Client: The target is a polyketide cyclase from Nitrososphaerota.

Target sequence: MGQLVRVPKIILEKTIRAKREHVFGIVANYENFQNLLPQYFTSVRVRSVRENIAVVEEHLQVGSREFVMMTKHVTKYPETHEVFVIGGDAKGSHFVEQFESVPDGTKLTVNANIKLGGISKIVGVFAKKKIALEFGKIMDEFAKIAET

Starting binder: NRLVDLIVRAVARRARRRVSPRQLRRFRRRLRRFLRRALRGIRRPSRRELLEISFDVYGLAMANGILDPSEVDRFVKDNDLEDVLERAQREAE

Co-folded model of the target and the binder:
Amino acid sequence: MGQLVRVPKIILEKTIRAKREHVFGIVANYENFQNLLPQYFTSVRVRSVRENIAVVEEHLQVGSREFVMMTKHVTKYPETHEVFVIGGDAKGSHFVEQFESVPDGTKLTVNANIKLGGISKIVGVFAKKKIALEFGKIMDEFAKIAET
Amino acid sequence: NRLVDLIVRAVARRARRRVSPRQLRRFRRRLRRFLRRALRGIRRPSRRELLEISFDVYGLAMANGILDPSEVDRFVKDNDLEDVLERAQREAE
């Protein structure tokens, strides 16, 4: 077994009382993340866009730690939003957001595989649990914005 | 200079599609100009600075048609420009 630390999979489900297209336009709209949640997204720079694929530079504040990342966003409006962390902090991480219309609004399902390299491996599981809690807070804030 | 040559070689070798000599020359010129400006007055860039420079280089490569956004994750997997820049910095020392 050559693996240092297994990445715990994060699965979040949330029912948001808003139309799927509106929820998607809030939660998957990476261009607006810094405007909507500047306390978390301290910098967002879209580097390239081709069709439904964008390469974005993101600075994300997670607790006391800032992640500087290059991400690839793949969207299928209004159903899915995938994010691949392709460079920088948390490189190799992958997020899949799925949006389903339901009678009460929109069911958002997030499957996240987070990879922490370098010094972060030393603090392993505890750091990943903390990151999962902070990610949940970020998603809760998006949900509140979508419902208003 | 030597850093420009290293980056251009890395990007050109890893490009999935044929890249015309004209596209590569344009990318090389723009990369040289960018790196001179980005590194002006900096003797030893910090890790954060190297990361941001590498992100800007990827952006430049995509803007000049050298890398397609759909291919960038495969490219980074094979040859991360942050690592290229760090090695070049160590070799300059």

Consultant: All the structures and binding effects we discuss come from computation, not measurement.

Client: Binder R48, in helix 3, forms a salt bridge with target E66 and rests against V68. How would you characterise the impact of R48D on the bound state?

Consultant: It is predicted to be destabilised. The mutant has no reliable bound arrangement, probably because aspartate repels the glutamate that arginine attracts.

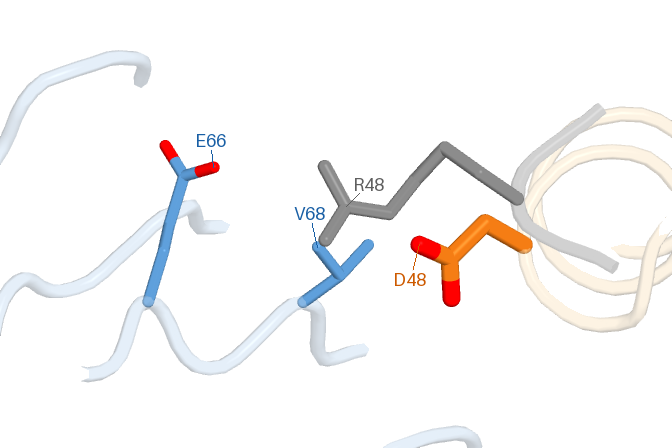
R48D near target E66 and V68, with the old side chain gray, the new one orange and target residues blue. In every panel, a dashed line is a polar contact in that particular model; a bond that most other predictions lack is treated as absent in the text.

Client: Binder E52 grazes target E57 and H59, loop residue P69 meets target R50, and V72 in helix 4 meets target I86. True or false: E52S, P69M and V72M together weaken binding.

Consultant: True, predicted binding is far weaker, with no convincing placement. Losing proline's rigidity or crowding position 72 could contribute, but the edits can't be separated.

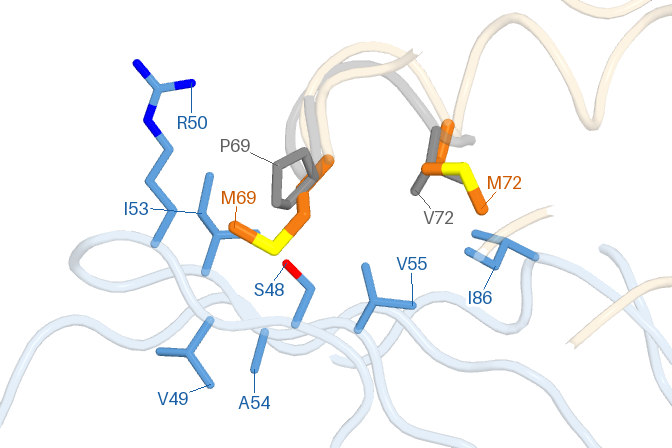
P69M and V72M near target R50, V55 and I86.

Client: Binder D56, in helix 3, pairs with target R47 but lies near the like-charged E57. Does D56W make a better binder?

Consultant: No, a much worse one in the predictions, without a dependable pose. Tryptophan gives up the salt bridge and may be too bulky here.

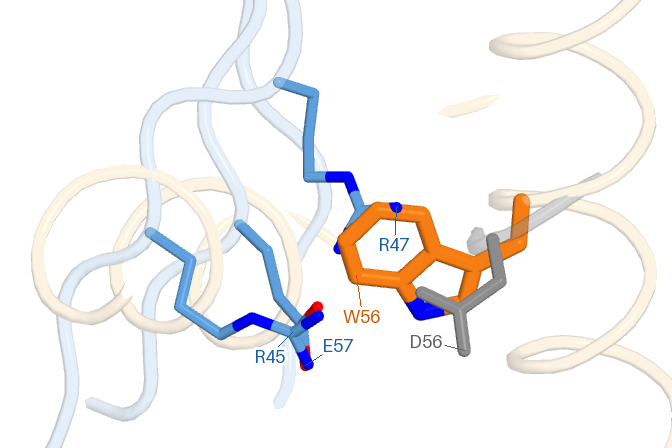
D56W laid onto the earlier design's pose, near target R45, R47 and E57.

Client: Binder V72 and D73 both touch target I86, and D73 pairs with target K72. How do V72A and D73E together affect the bound state?

Consultant: Its computed stability is about the same, so neither is kept. Alanine only brushes target V55 and I86, while glutamate preserves the salt bridge and reaches target F84. A loss and a gain may cancel.

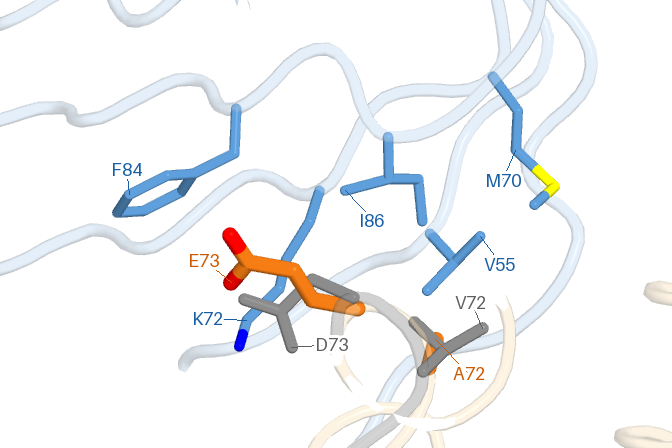
V72A and D73E near target V55, K72, F84 and I86.

Client: Binder L51, in helix 3, lies against target G88. True or false: L51I weakens binding.

Consultant: False, predicted binding strengthens, making this the running best. Isoleucine still touches G88, and binder P69 gains contact with target S48. The branched side chain may subtly adjust how the helix sits.

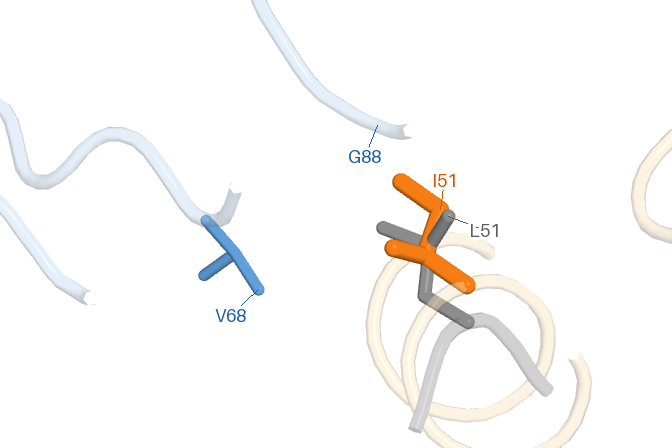
L51I near target V68 and G88.

Client: Does V72A alone, trimming the binder valine beside target I86, improve on that?

Consultant: No, it is predicted to be worse. Alanine scarcely reaches target V55 and I86. Binder V76 now meets I86 and binder S70 makes a backbone hydrogen bond to target K72, but these apparently cannot replace valine's hydrophobic contact.

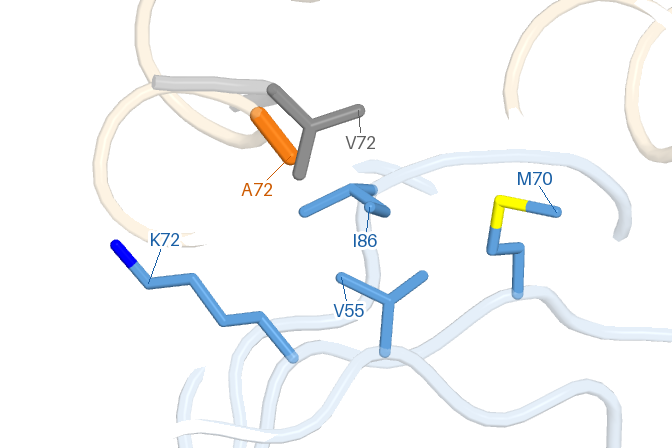
V72A near target V55, M70, K72 and I86.

Client: Binder loop residue D68 lies against target R50 in a salt bridge. What does D68N do to the bound state?

Consultant: It is greatly destabilised in the modelling, and the placement becomes uncertain. Asparagine is similar in size but neutral, which suggests the charge is what matters.

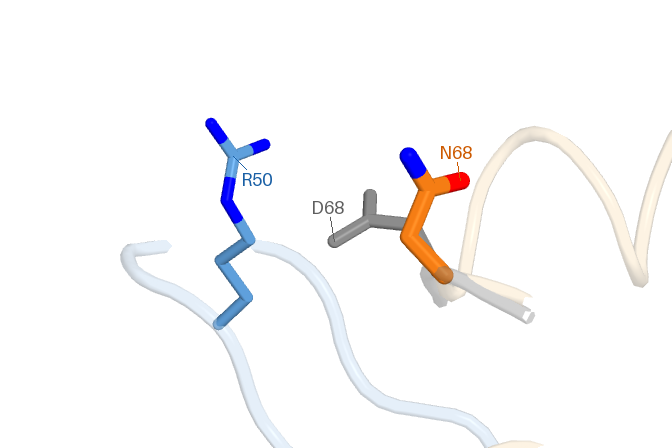
D68N laid onto the earlier design's pose, near target R50.

Client: Binder R36, in helix 2, has no lasting target contact, and E52, in helix 3, skims target H59 and V68. True or false: R36E with E52L weakens binding.

Consultant: False, binding is predicted to strengthen, and both join the running best. E36 stays off the interface, L52 lightly touches target E57, H59 and V68, and binder R48 loses its V68 contact. Removing an acid near target E57 may help, though neither edit can be credited alone.

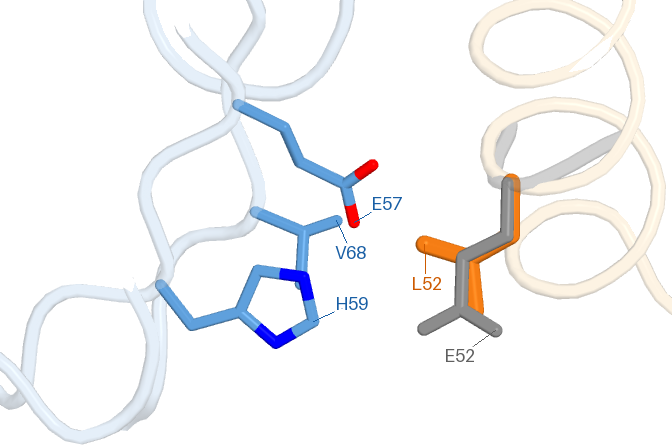
E52L near target E57, H59 and V68.

Client: Binder M62, in helix 3, sits against target S48 and V55, while binder E71 in the loop and D83 in helix 5 make no consistent contact. Do M62L, E71D and D83V make a better binder?

Consultant: Yes, by prediction, and all three enter the running best. L62 keeps methionine's partners, and D71 and V83 stay uninvolved. Binder P69 gains target I53, while binder I51 loses target G88. The less flexible leucine may fit better, but its share is unknown.

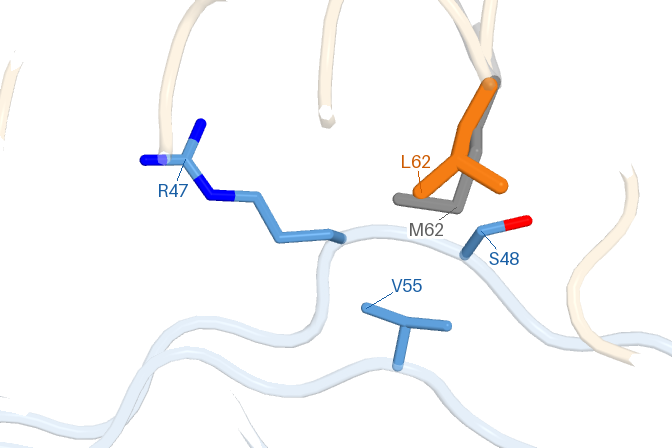
M62L near target R47, S48 and V55.

Client: Binder G59, in helix 3, just reaches target R47, and V76, in helix 4, just reaches target I86. How would you characterise the impact of G59E with V76Y?

Consultant: The modelled bound state is strongly destabilised. E59 forms a salt bridge with target R47, and Y76 touches target I86 and G87. However, binder D56 loses its bridge to target R45, L62 leaves target S48, and D68 fits less closely against target R50. The added bulk may displace established contacts.

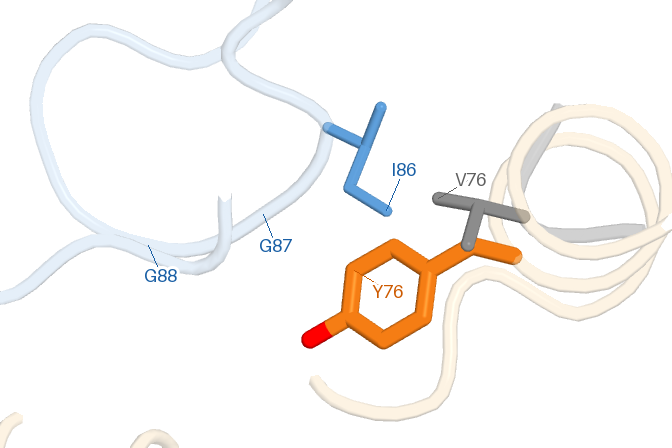
V76Y near target I86, G87 and G88.

Client: Binder Q23, in helix 2, doesn't consistently touch the target. True or false: Q23E weakens binding.

Consultant: True, the computed binding is weaker. E23 also stays clear, and binder I51 regains target G88, so the contacts don't explain the loss.

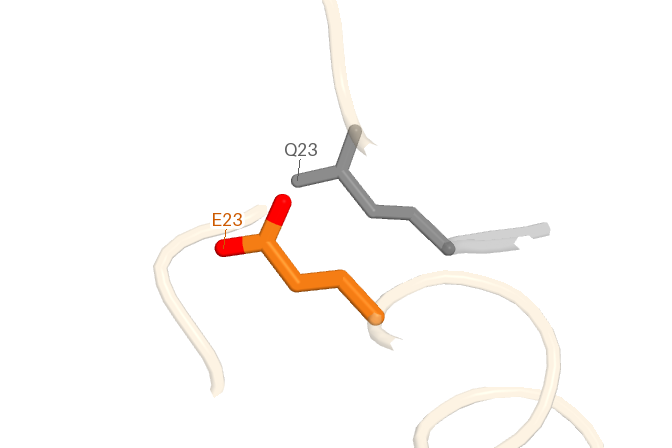
Q23E, with no target residue close enough to draw.

Client: Binder S46 is a loop residue with no regular target partner. Does S46T make a better binder?

Consultant: No, it is predicted to be much the same and isn't kept. Threonine finds no partner either. Binder R48 gains a bridge to target D89 and binder V76 meets target I86, without evident benefit.

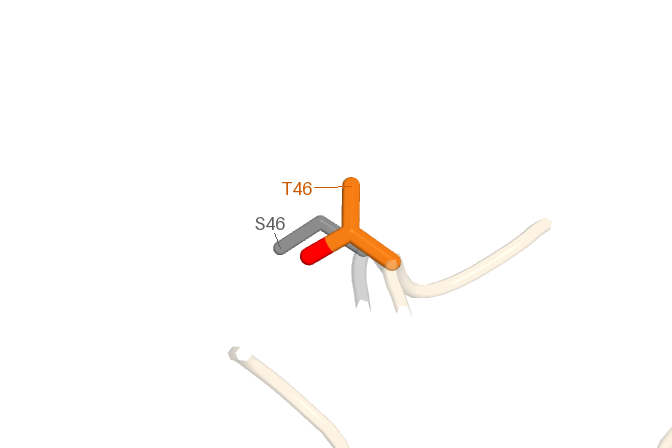
S46T, with no target residue close enough to draw.

Client: Binder F55, in helix 3, nestles among target E57, V68, M69, M70, G87 and G88. How does F55Y affect the bound state?

Consultant: It is predicted to be destabilised. Tyrosine keeps most of those contacts and hydrogen bonds to the target backbone at M70, G87 and G88, but binder L52 loses target V68. The bonds may not repay the cost of burying a hydroxyl and making room for it.

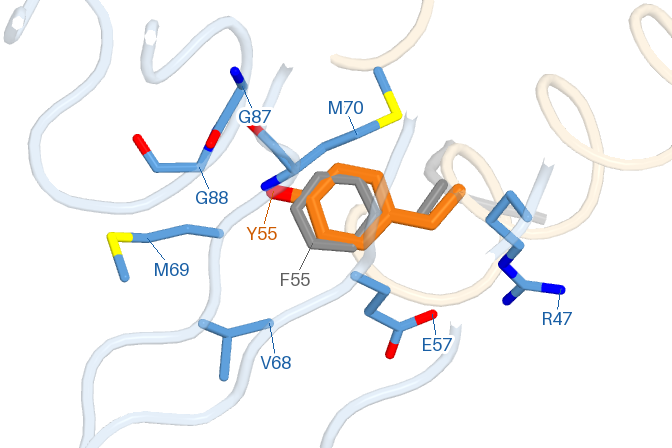
F55Y among target E57, V68, M69, M70, G87 and G88.

Client: In the running best, binder L52 leans on target V68. True or false: L52A weakens binding.

Consultant: True, the predicted weakening is large. Alanine makes no lasting contact, and a bridge gained between binder R47 and target D89 doesn't compensate. This position seems to need a hydrophobic side chain long enough to reach V68.

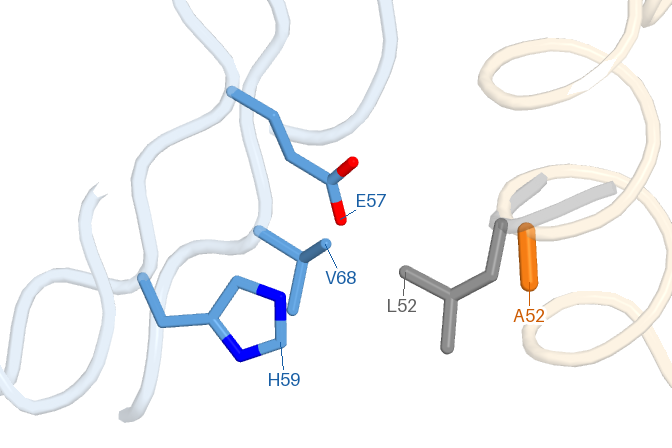
L52A near target E57, H59 and V68.

Client: Binder F34, in helix 2, has no persistent contact with the target. Does F34M make a better binder?

Consultant: Yes, the predictions say so, and it becomes the running best. Methionine stays off the interface too, so the contacts offer no explanation. An effect on the binder's own fold is possible.

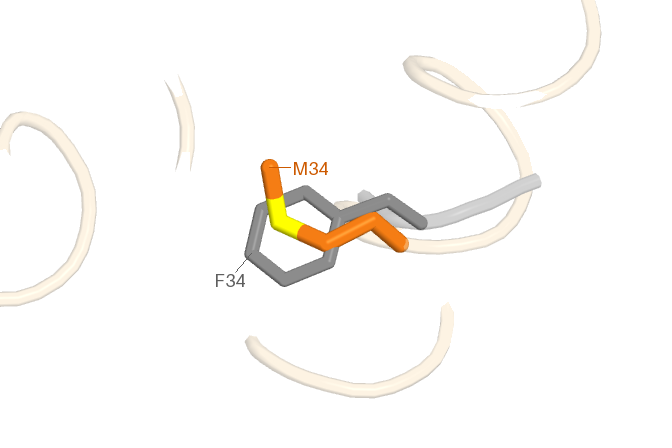
F34M, with no target residue close enough to draw.

Client: Binder R48 engages target E66 and V68, and binder F55 fills the site around target M70 and G87. What do R48Y and F55I together do to the bound state?

Consultant: They are predicted to destabilise it severely, leaving no trustworthy pose. Losing the salt bridge, losing the flat aromatic ring, or both could be responsible.

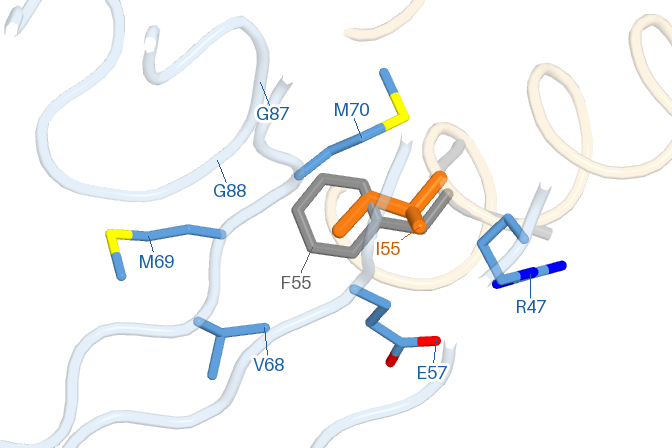
F55I among target E57, V68, M69, M70, G87 and G88.

Client: Binder V72 now touches target V55 and I86. True or false: V72Y weakens binding.

Consultant: True, expected binding is far weaker. Tyrosine keeps both partners, but binder R48 loses target V68 and binder E82 loses its bridge to target K91. Since alanine alone also fares worse, this spot probably suits a medium-sized side chain.

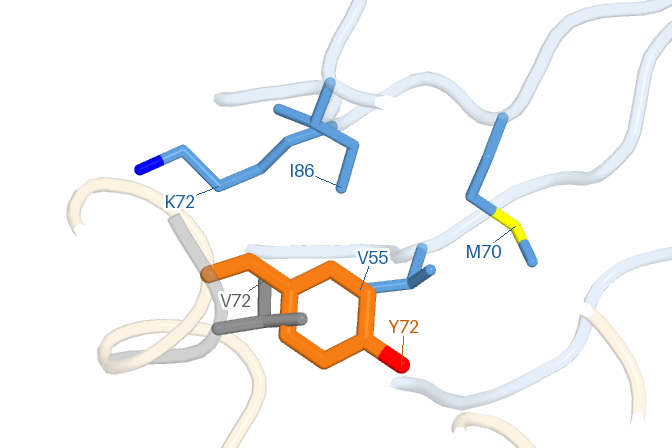
V72Y near target V55, M70, K72 and I86.

Client: Which design is best overall?

Consultant: The one carrying F34M, R36E, L51I, E52L, M62L, E71D and D83V. It is predicted to bind far better than the start, with a confidently modelled interface.

Final binder: NRLVDLIVRAVARRARRRVSPRQLRRFRRRLRRMLERALRGIRRPSRRELILISFDVYGLALANGILDPSDVDRFVKDNDLEVVLERAQREAE

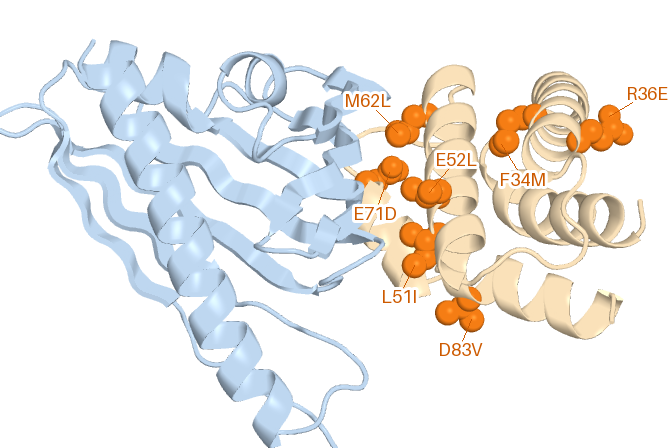
The whole final complex, with the target pale blue, the binder pale orange and side chains that differ from the start as orange spheres.

Client: What does this target want from a binder?

Consultant: The predictions favor close-fitting hydrophobic side chains against its strands. That means phenylalanine at binder position 55 among target V68, M69, M70, G87 and G88, leucine at 52 against target V68, and valine at 72 against target V55 and I86. Isoleucine is preferred to leucine at 51. Binder Y58 on target M70, L62 on target S48 and V55, and P69 beside target R50 and I53 extend that surface, though none is tested alone.

Around it, the predictions favor complementary charges: binder R48 for target E66, D56 for target R45 and R47, and D68 for target R50. Binder D73 also pairs with target K72, and binder D80 and E82 with target K91.

They disfavor removing or reversing the charges at binder positions 48, 56 and 68, shrinking 52 or 72 to alanine, putting tyrosine at 55 or 72, and enlarging 59 and 76 together, even where that adds a hydrogen bond or salt bridge.